# Side-chain swaps in a minibinder against sigma-70

Target, RNA polymerase subunit sigma-70 from Bacillaceae: MNLTDEKLMEKFQNGDTEALNELYERYRAPLFRFIYRCTRDDQLSMDVVQDAFLKLQQKKHYFSPEKGRLKTYLFQIAYHTMISKIKMRARWHRLLPFLYKEPVNISRSDEKMEVERMLQSLSNEQRAVIVLFYYHDLSQKDIARILNIPLGTVKSRLHQAVQKMRKEWGIESDGKGS

Starting design, a 69-residue minibinder: SKEERRRKRRRLMREVREEARKLDEVLARNADGGGDDDEEEEEAMRKFVKAMFNLMDFIDEEDDEDEDE

Computed backbone of the complex, before any changes:
């Protein structure tokens, strides 16, 4: 009843635009959640998902199943698109700071502030590796391909990222009842 | 209600703290003994990260519901 992602991609490569629509329906939410957990930005997340599918469409013949799973390829496109947009936003914020309002912490929840502080202590790569591995259940091999880092590096990056996440949380927990 | 949301938030916070404590114990043991507990360490890390995401997802859902258009 449901075709595999790779079969849908093959159909799309052969001109079936409905196959692309099905891939979009499958992946828009998981890709959005990946980018949102990395960036905490709704609009950026929507933009990355849209751009990832535009790139998939523009380069539809670059994908082949011998190179890996379609899921991994889509997450790779989304990750690199996200990094590019973050760098562009940071450049514009530096050049035109009065046009960009920094996110004011509107929520007064101590828990939300603790989560945001913890996430801010992590690099974009550290956030991505945690989200890809623990939320999206991608293998370390897939993560290495998505992030374009050596496979042997992924385990240490996971350990370092989780350890840092734990340390930032433990500091908040030690002296405060909330 | 706000009270129900606050109570759930506190419960999720407790779960994060509990899994953080368990992770600390496993990491401390593995630092002493080497790598034969890789599966235990991975499971402890997974539980801590999933507890953190449960809290984060809850906080995000509160913000979305409060920002109805």
């Amino acid at each position: 009843m449901n075709l595999t992602d790779e079969k849908l991609m093959e159909k799309f490569q052969n001109g079936d635009t409905e196959a692309l629509n099905e891939l979009y329906e499958r992946y828009r939410a998981p890709l959005f959640r990946f980018i949102y957990r990395c960036t905490r930005d709704d609009q950026l997340s929507m933009d990355v998902v849209q751009d990832a599918f535009l790139k998939l469409q523009q380069k539809k013949h670059y994908f082949s199943p011998e190179k890996g799973r379609l899921k991994t390829y889509l997450f790779q496109i989304a990750y690199h698109t996200m990094i590019s947009k973050i760098k562009m936003r940071a450049r514009w914020h530096r050049l035109l700071p009065f046009l960009y309002k920094e996110p004011v912490n509107i929520s007064r929840s101590d828990e939300k502030m603790e989560v945001e502080r913890m996430l801010q202590s992590l690099s974009n790569e550290q956030r991505a590796v945690i989200v890809l591995f623990y939320y999206h259940d991608l293998s370390q091999k897939d993560i290495a391909r998505i992030l374009n880092i050596p496979l042997g590096t992924v385990k240490s990056r996971l350990h370092q990222a989780v350890q840092k996440m734990r340390k930032e949380w433990g500091i908040e927990s030690d002296g405060k009842g909330s | 209600s706000k009270e129900e949301r606050r109570r759930k938030r506190r419960r999720l916070m407790r779960e994060v703290r509990e899994e953080a404590r368990k992770l600390d114990e496993v990491l401390a043991r593995n630092a002493d003994g080497g790598g034969d507990d890789d599966e235990e360490e991975e499971e402890a890390m997974r539980k801590f990260v999933k507890a953190m995401f449960n809290l984060m997802d809850f906080i995000d859902e509160e913000d979305d519901e409060d920002e109805d258009e």

The site was a largely helical surface between target residues K112 and S173, mixing nonpolar side chains (V115, M118, F133, Y134, V162, M165, W169) with charged ones (K112, E114, D137, K155, R166). Below, residues numbered under 70 are the binder's and those over 100 the target's. All structures and outcomes were computed, and none was measured in an experiment.

## Round 1: D60S

Modeling suggested that, upon the D60S swap, the binder gained much affinity for the target. The starting design could not be placed reliably, whereas the variant settled with S60, in its second helix, hydrogen-bonded to the backbone of target E114. Removing a negative charge beside this acidic residue may have helped. D60S was carried forward.

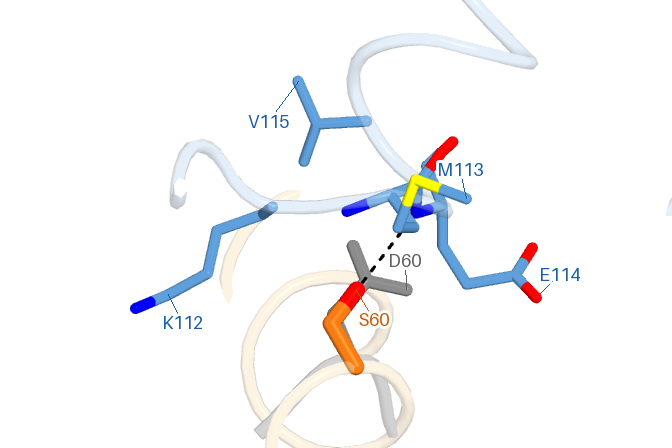
D60S near target K112, M113, E114 and V115, with the old binder laid onto the new pose (old side chain gray, new orange, target residues blue). Here and below, any dashes link polar atoms that lie close in one sampled model; the text goes by what most predictions agree on, which may be fewer bonds.

## Round 2: R46W

Predicted binding after R46W deteriorated sharply. R46, in the second helix, had formed a salt bridge with target D137 and hydrogen bonds to the F133 and L138 backbone. Tryptophan lay against F133 and Y134 but lost these polar links, and new contacts by binder E41, M52 and F53 apparently could not compensate. R46 stayed.

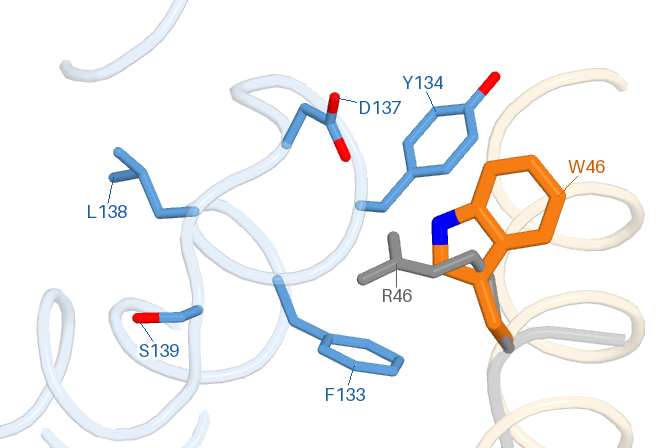
R46W beside target F133, Y134, D137 and L138.

## Round 3: A20E

A20E appeared, in the model, to have little effect on binding. Alanine, in the first helix, had only grazed target R166 and I171. Glutamate formed a salt bridge with R166, but binder V16 lost contact with I171 and L55 with W169, possibly offsetting the gain. The swap was not adopted.

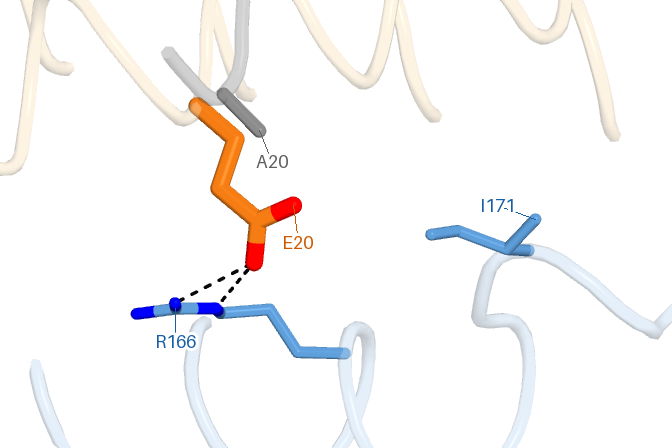
A20E beside target R166 and I171.

## Round 4: E42P

Owing to E42P, the modeled complex weakened greatly. E42 had rested against target F133, S139 and Q140, hydrogen-bonding to the Q140 backbone. The variant had no dependable placement. Proline cannot reproduce that bond and may also have distorted the second helix, so E42 remained.

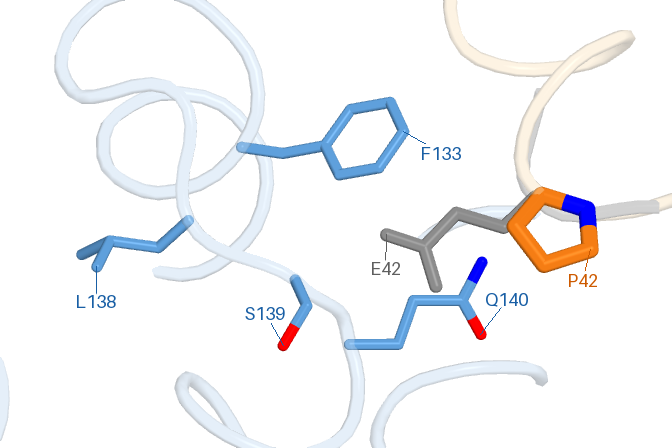
E42P near target F133, S139 and Q140, with the variant laid onto the earlier design's pose.

## Round 5: D38F

Against the best design so far, the D38F variant lost heavily on predicted affinity. D38, in the loop between the binder's helices, had formed a salt bridge with target K155. With phenylalanine the binding mode became uncertain, suggesting that charge served better here than aromatic bulk. D38 was retained.

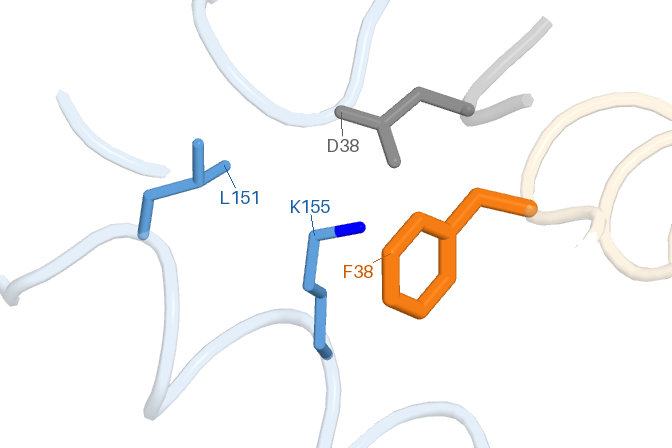
D38F near target L151 and K155.

## Round 6: E42L and F48M

E42L with F48M, compared with the best design so far, was predicted to reduce affinity greatly. Leucine could not supply the hydrogen bond from E42 to target Q140, and methionine replaced a second-helix ring that had lain against V162 and R166. No reliable complex emerged. The loss resembled that with E42P, but neither swap was isolated, and both were dropped.

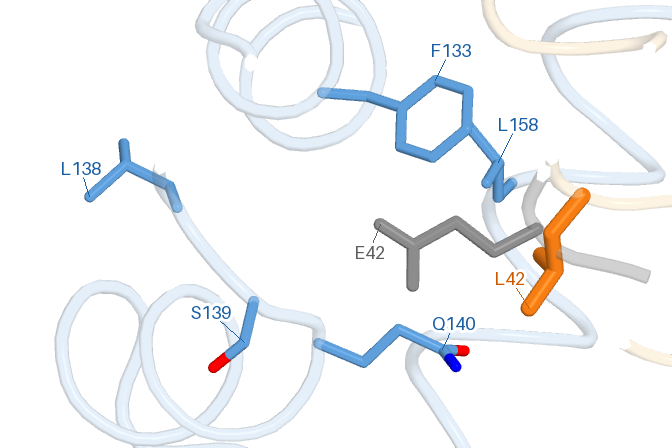
E42L near target F133, S139 and Q140.

## Round 7: R46E and V49R

Modeling suggested that, with R46E and V49R, the binder lost much of its affinity. R46E turned the partner of target D137 into a like charge, while V49R put a long, charged side chain where valine had met the rings of F133 and Y134. Either could explain why the variant could not be positioned with confidence. Neither was kept.

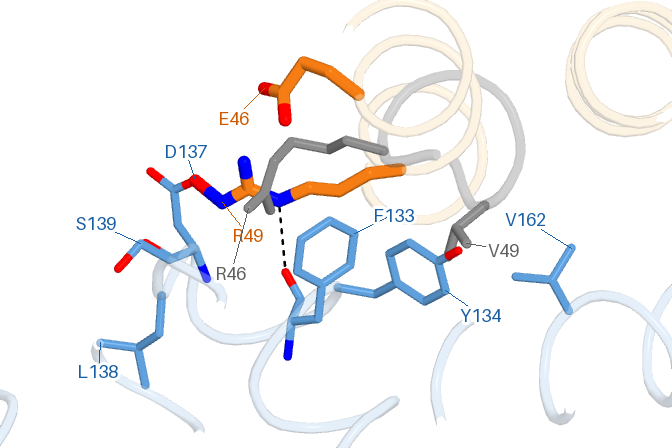
R46E and V49R near target F133, Y134 and D137.

## Round 8: D24E

Computed binding after D24E deteriorated markedly. D24, in the first helix, had formed a salt bridge with target R166. Glutamate preserved the charge and added only a methylene group, yet left the placement unresolved. The pairing may therefore have depended on reach as well as charge. D24 stayed.

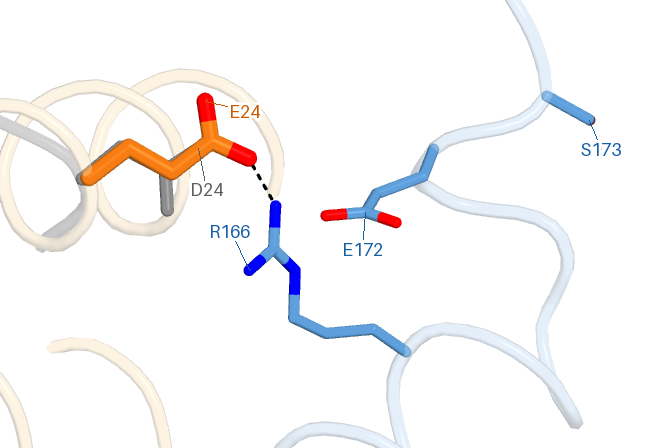
D24E near target R166, E172 and S173.

## Round 9: I59V

I59V appeared to improve predicted binding. Both isoleucine and the smaller valine sat against target E114 and W169 from the second helix, so the contacts did not explain the gain. I59V joined D60S in the best design so far.

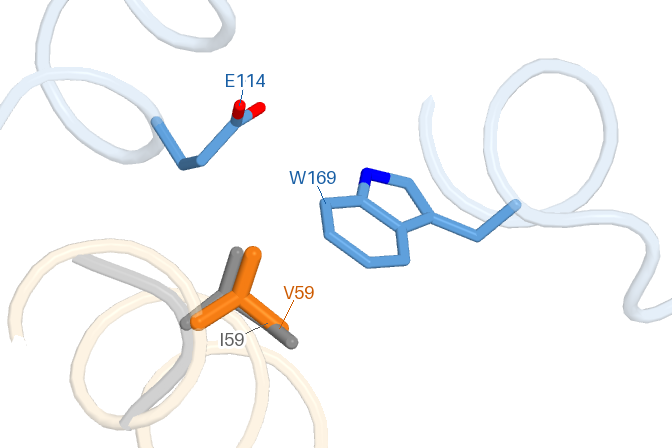
I59V beside target E114 and W169.

## Round 10: E41L and M56E

With E41L and M56E, the predicted complex weakened severely. E41 had hydrogen-bonded to target H159, which leucine's side chain cannot do. M56 had nestled among E114, V115, M118 and W169, where glutamate would bring a charge into mostly nonpolar surroundings beside another acid. The variant found no convincing fit, and the two second-helix swaps, whose effects could not be separated, were discarded.

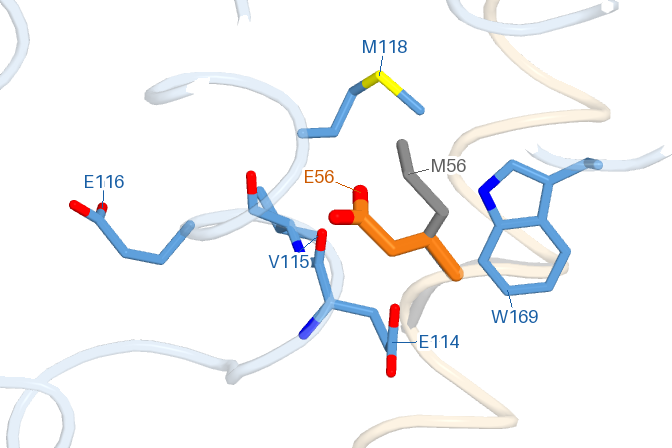
M56E near target E114, V115, M118 and W169, with the variant laid onto the earlier design's pose.

## Round 11: E41Y and F48W

Against the best design so far, the variant carrying E41Y and F48W fell far behind on computed affinity. Tyrosine replaced the glutamate bonded to target H159, and tryptophan enlarged the ring facing V162 and R166. The binding mode was again uncertain. A lost hydrogen bond or crowding could have been responsible, and neither swap was retained.

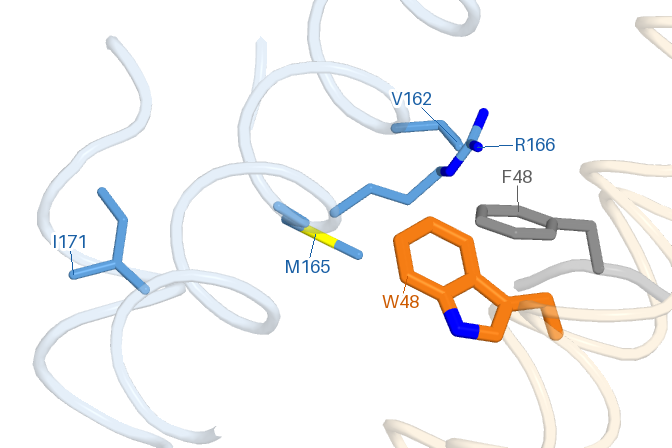
F48W near target V162, M165 and R166.

## Round 12: N30A

N30A, compared with the best design so far, was predicted to preserve affinity. Neither asparagine nor alanine at this first-helix position made lasting contact with the target, consistent with the neutral result. N30 was left in place.

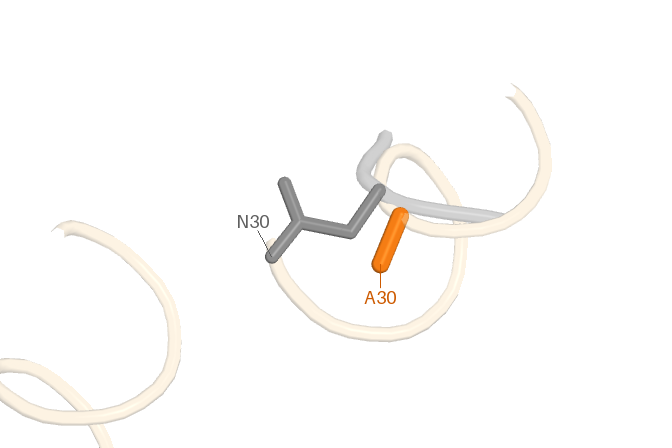
N30A, with no target residue close enough to be drawn.

## Round 13: A20I

Modeling suggested that, upon A20I, the binder retained its affinity. Isoleucine leaned on target R166, and binder D24 gained a hydrogen bond to S173, but R17 lost contact with I171 and F48 with R166. As with A20E, a larger residue seemed to trade one contact for another. A20 stayed.

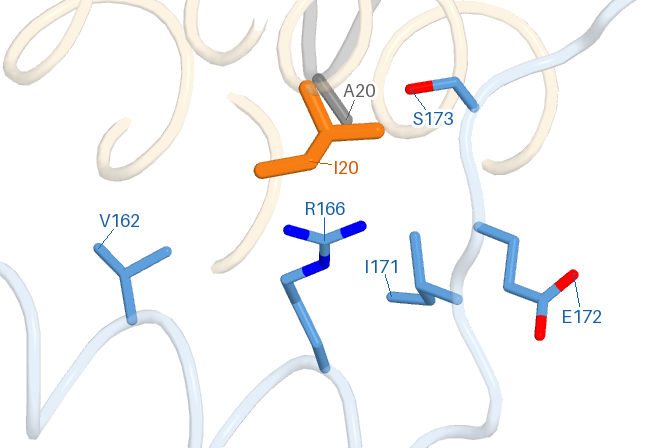
A20I near target R166, I171 and S173.

## Round 14: M45Y and D63Q

Predicted binding after M45Y and D63Q improved. Tyrosine kept methionine's contacts with target F133, H159 and V162, reached L158 and hydrogen-bonded to H159. Farther along the second helix, D63 had held a negative charge close to target E114, whereas neutral glutamine hydrogen-bonded to it. Both changes were chemically plausible contributors, but neither was tested alone. Both were carried forward.

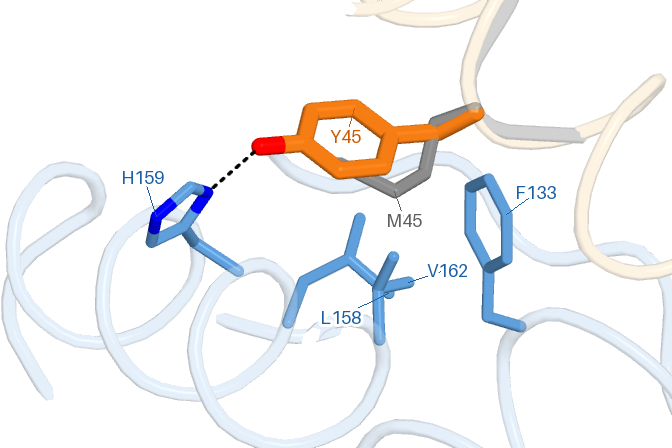
M45Y beside target F133, L158, H159 and V162.

## Round 15: M13Y and V59L

M13Y with V59L appeared to leave modeled binding about unchanged. In the first helix, tyrosine rested on target I171, which methionine had only brushed. L59 kept contact with E114 but lost W169, as did binder L55, while F53 exchanged M165 for M118. Gains and losses may have canceled, and the pair was not adopted.

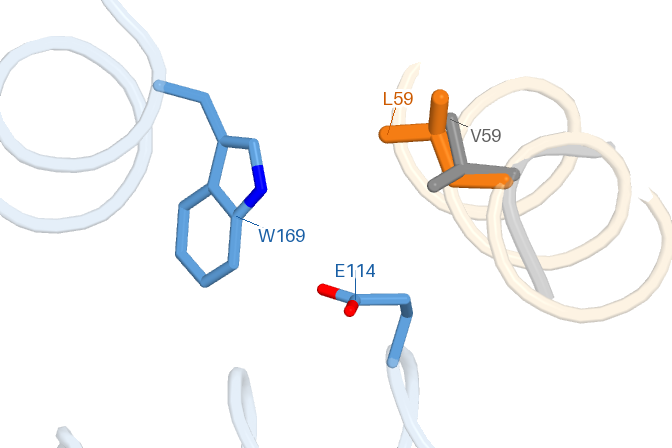
V59L near target E114 and W169.

## Round 16: V16I

With V16I, the computed complex stayed about as stable as before. Valine and isoleucine both met target I171 from the first helix, and the extra carbon found no new partner. V16 was retained.

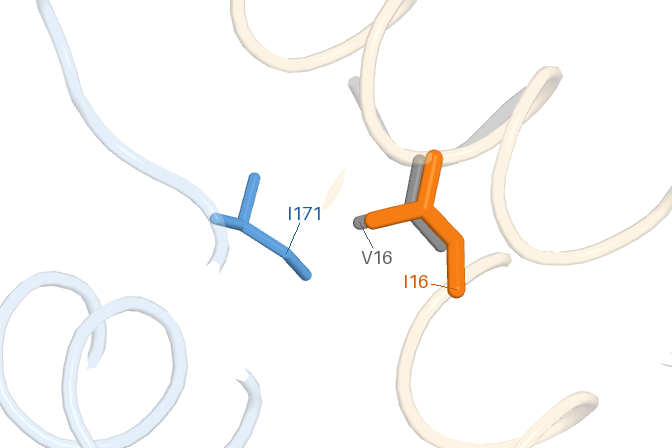
V16I beside target I171.

## Round 17: E61D

Against the best design so far, the E61D variant tied on predicted affinity. Aspartate maintained the salt bridge from the second helix to target K112, and both it and binder D57 now lay against that lysine. Unlike position 24, this position tolerated either acid. E61 stayed.

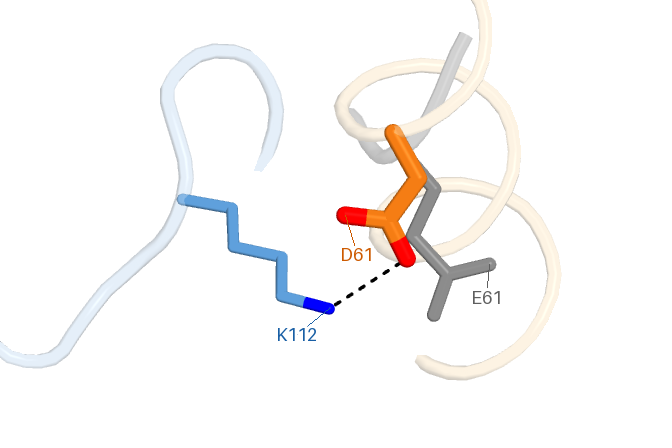
E61D beside target K112.

## Round 18: F48L

F48L, compared with the best design so far, was predicted to maintain affinity. Leucine preserved the contacts with target V162 and R166, while binder M52 reached R166 and D57 reached K112. An aromatic ring thus seemed unnecessary at position 48. The swap was not carried forward.

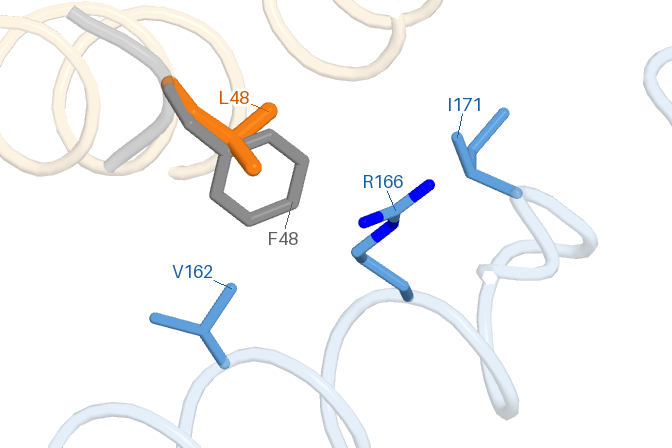
F48L near target V162, R166 and I171.

## The final design

The best design overall came from round 14 and carried M45Y, I59V, D60S and D63Q. Its interface was modeled with confidence, and its predicted binding was far better than that of the starting design.

Final sequence: SKEERRRKRRRLMREVREEARKLDEVLARNADGGGDDDEEEEEAYRKFVKAMFNLMDFVSEEQDEDEDE

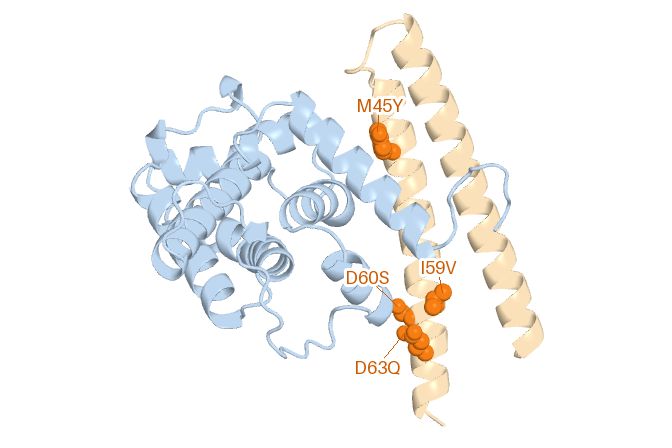
The whole final complex, with the target pale blue, the binder pale orange and the side chains that differ from the start as orange spheres.

## What the target wants from a binder

The predictions favored a nonpolar face on the binder's second helix. V49 and F53 met target Y134, F53 also reached V115, I130, Y135 and M165, and M52, L55, M56 and V59 gathered around W169. Valine was preferred to isoleucine at 59, either phenylalanine or leucine served at 48, and tyrosine at 45 combined packing with a hydrogen bond to H159. From the first helix, V16 and R17 covered I171.

Around this core, the predictions favored closely matched polar residues: aspartate at 24 for target R166, glutamate at 42 for the Q140 backbone, arginine at 46 for D137 and the nearby backbone, and either acid at 61 for K112. Near E114, they favored neutral hydrogen-bonding residues, serine at 60 and, as part of a paired swap, glutamine at 63.

The models argued against placing acids beside E114, lengthening D24, or replacing D38, E42 or R46 with nonpolar residues. Charges at 49 or 56 and the loss of E41 were also suspect, although seen only in paired swaps. Larger side chains at 16 or 20 brought no predicted benefit, even when position 20 gained a contact.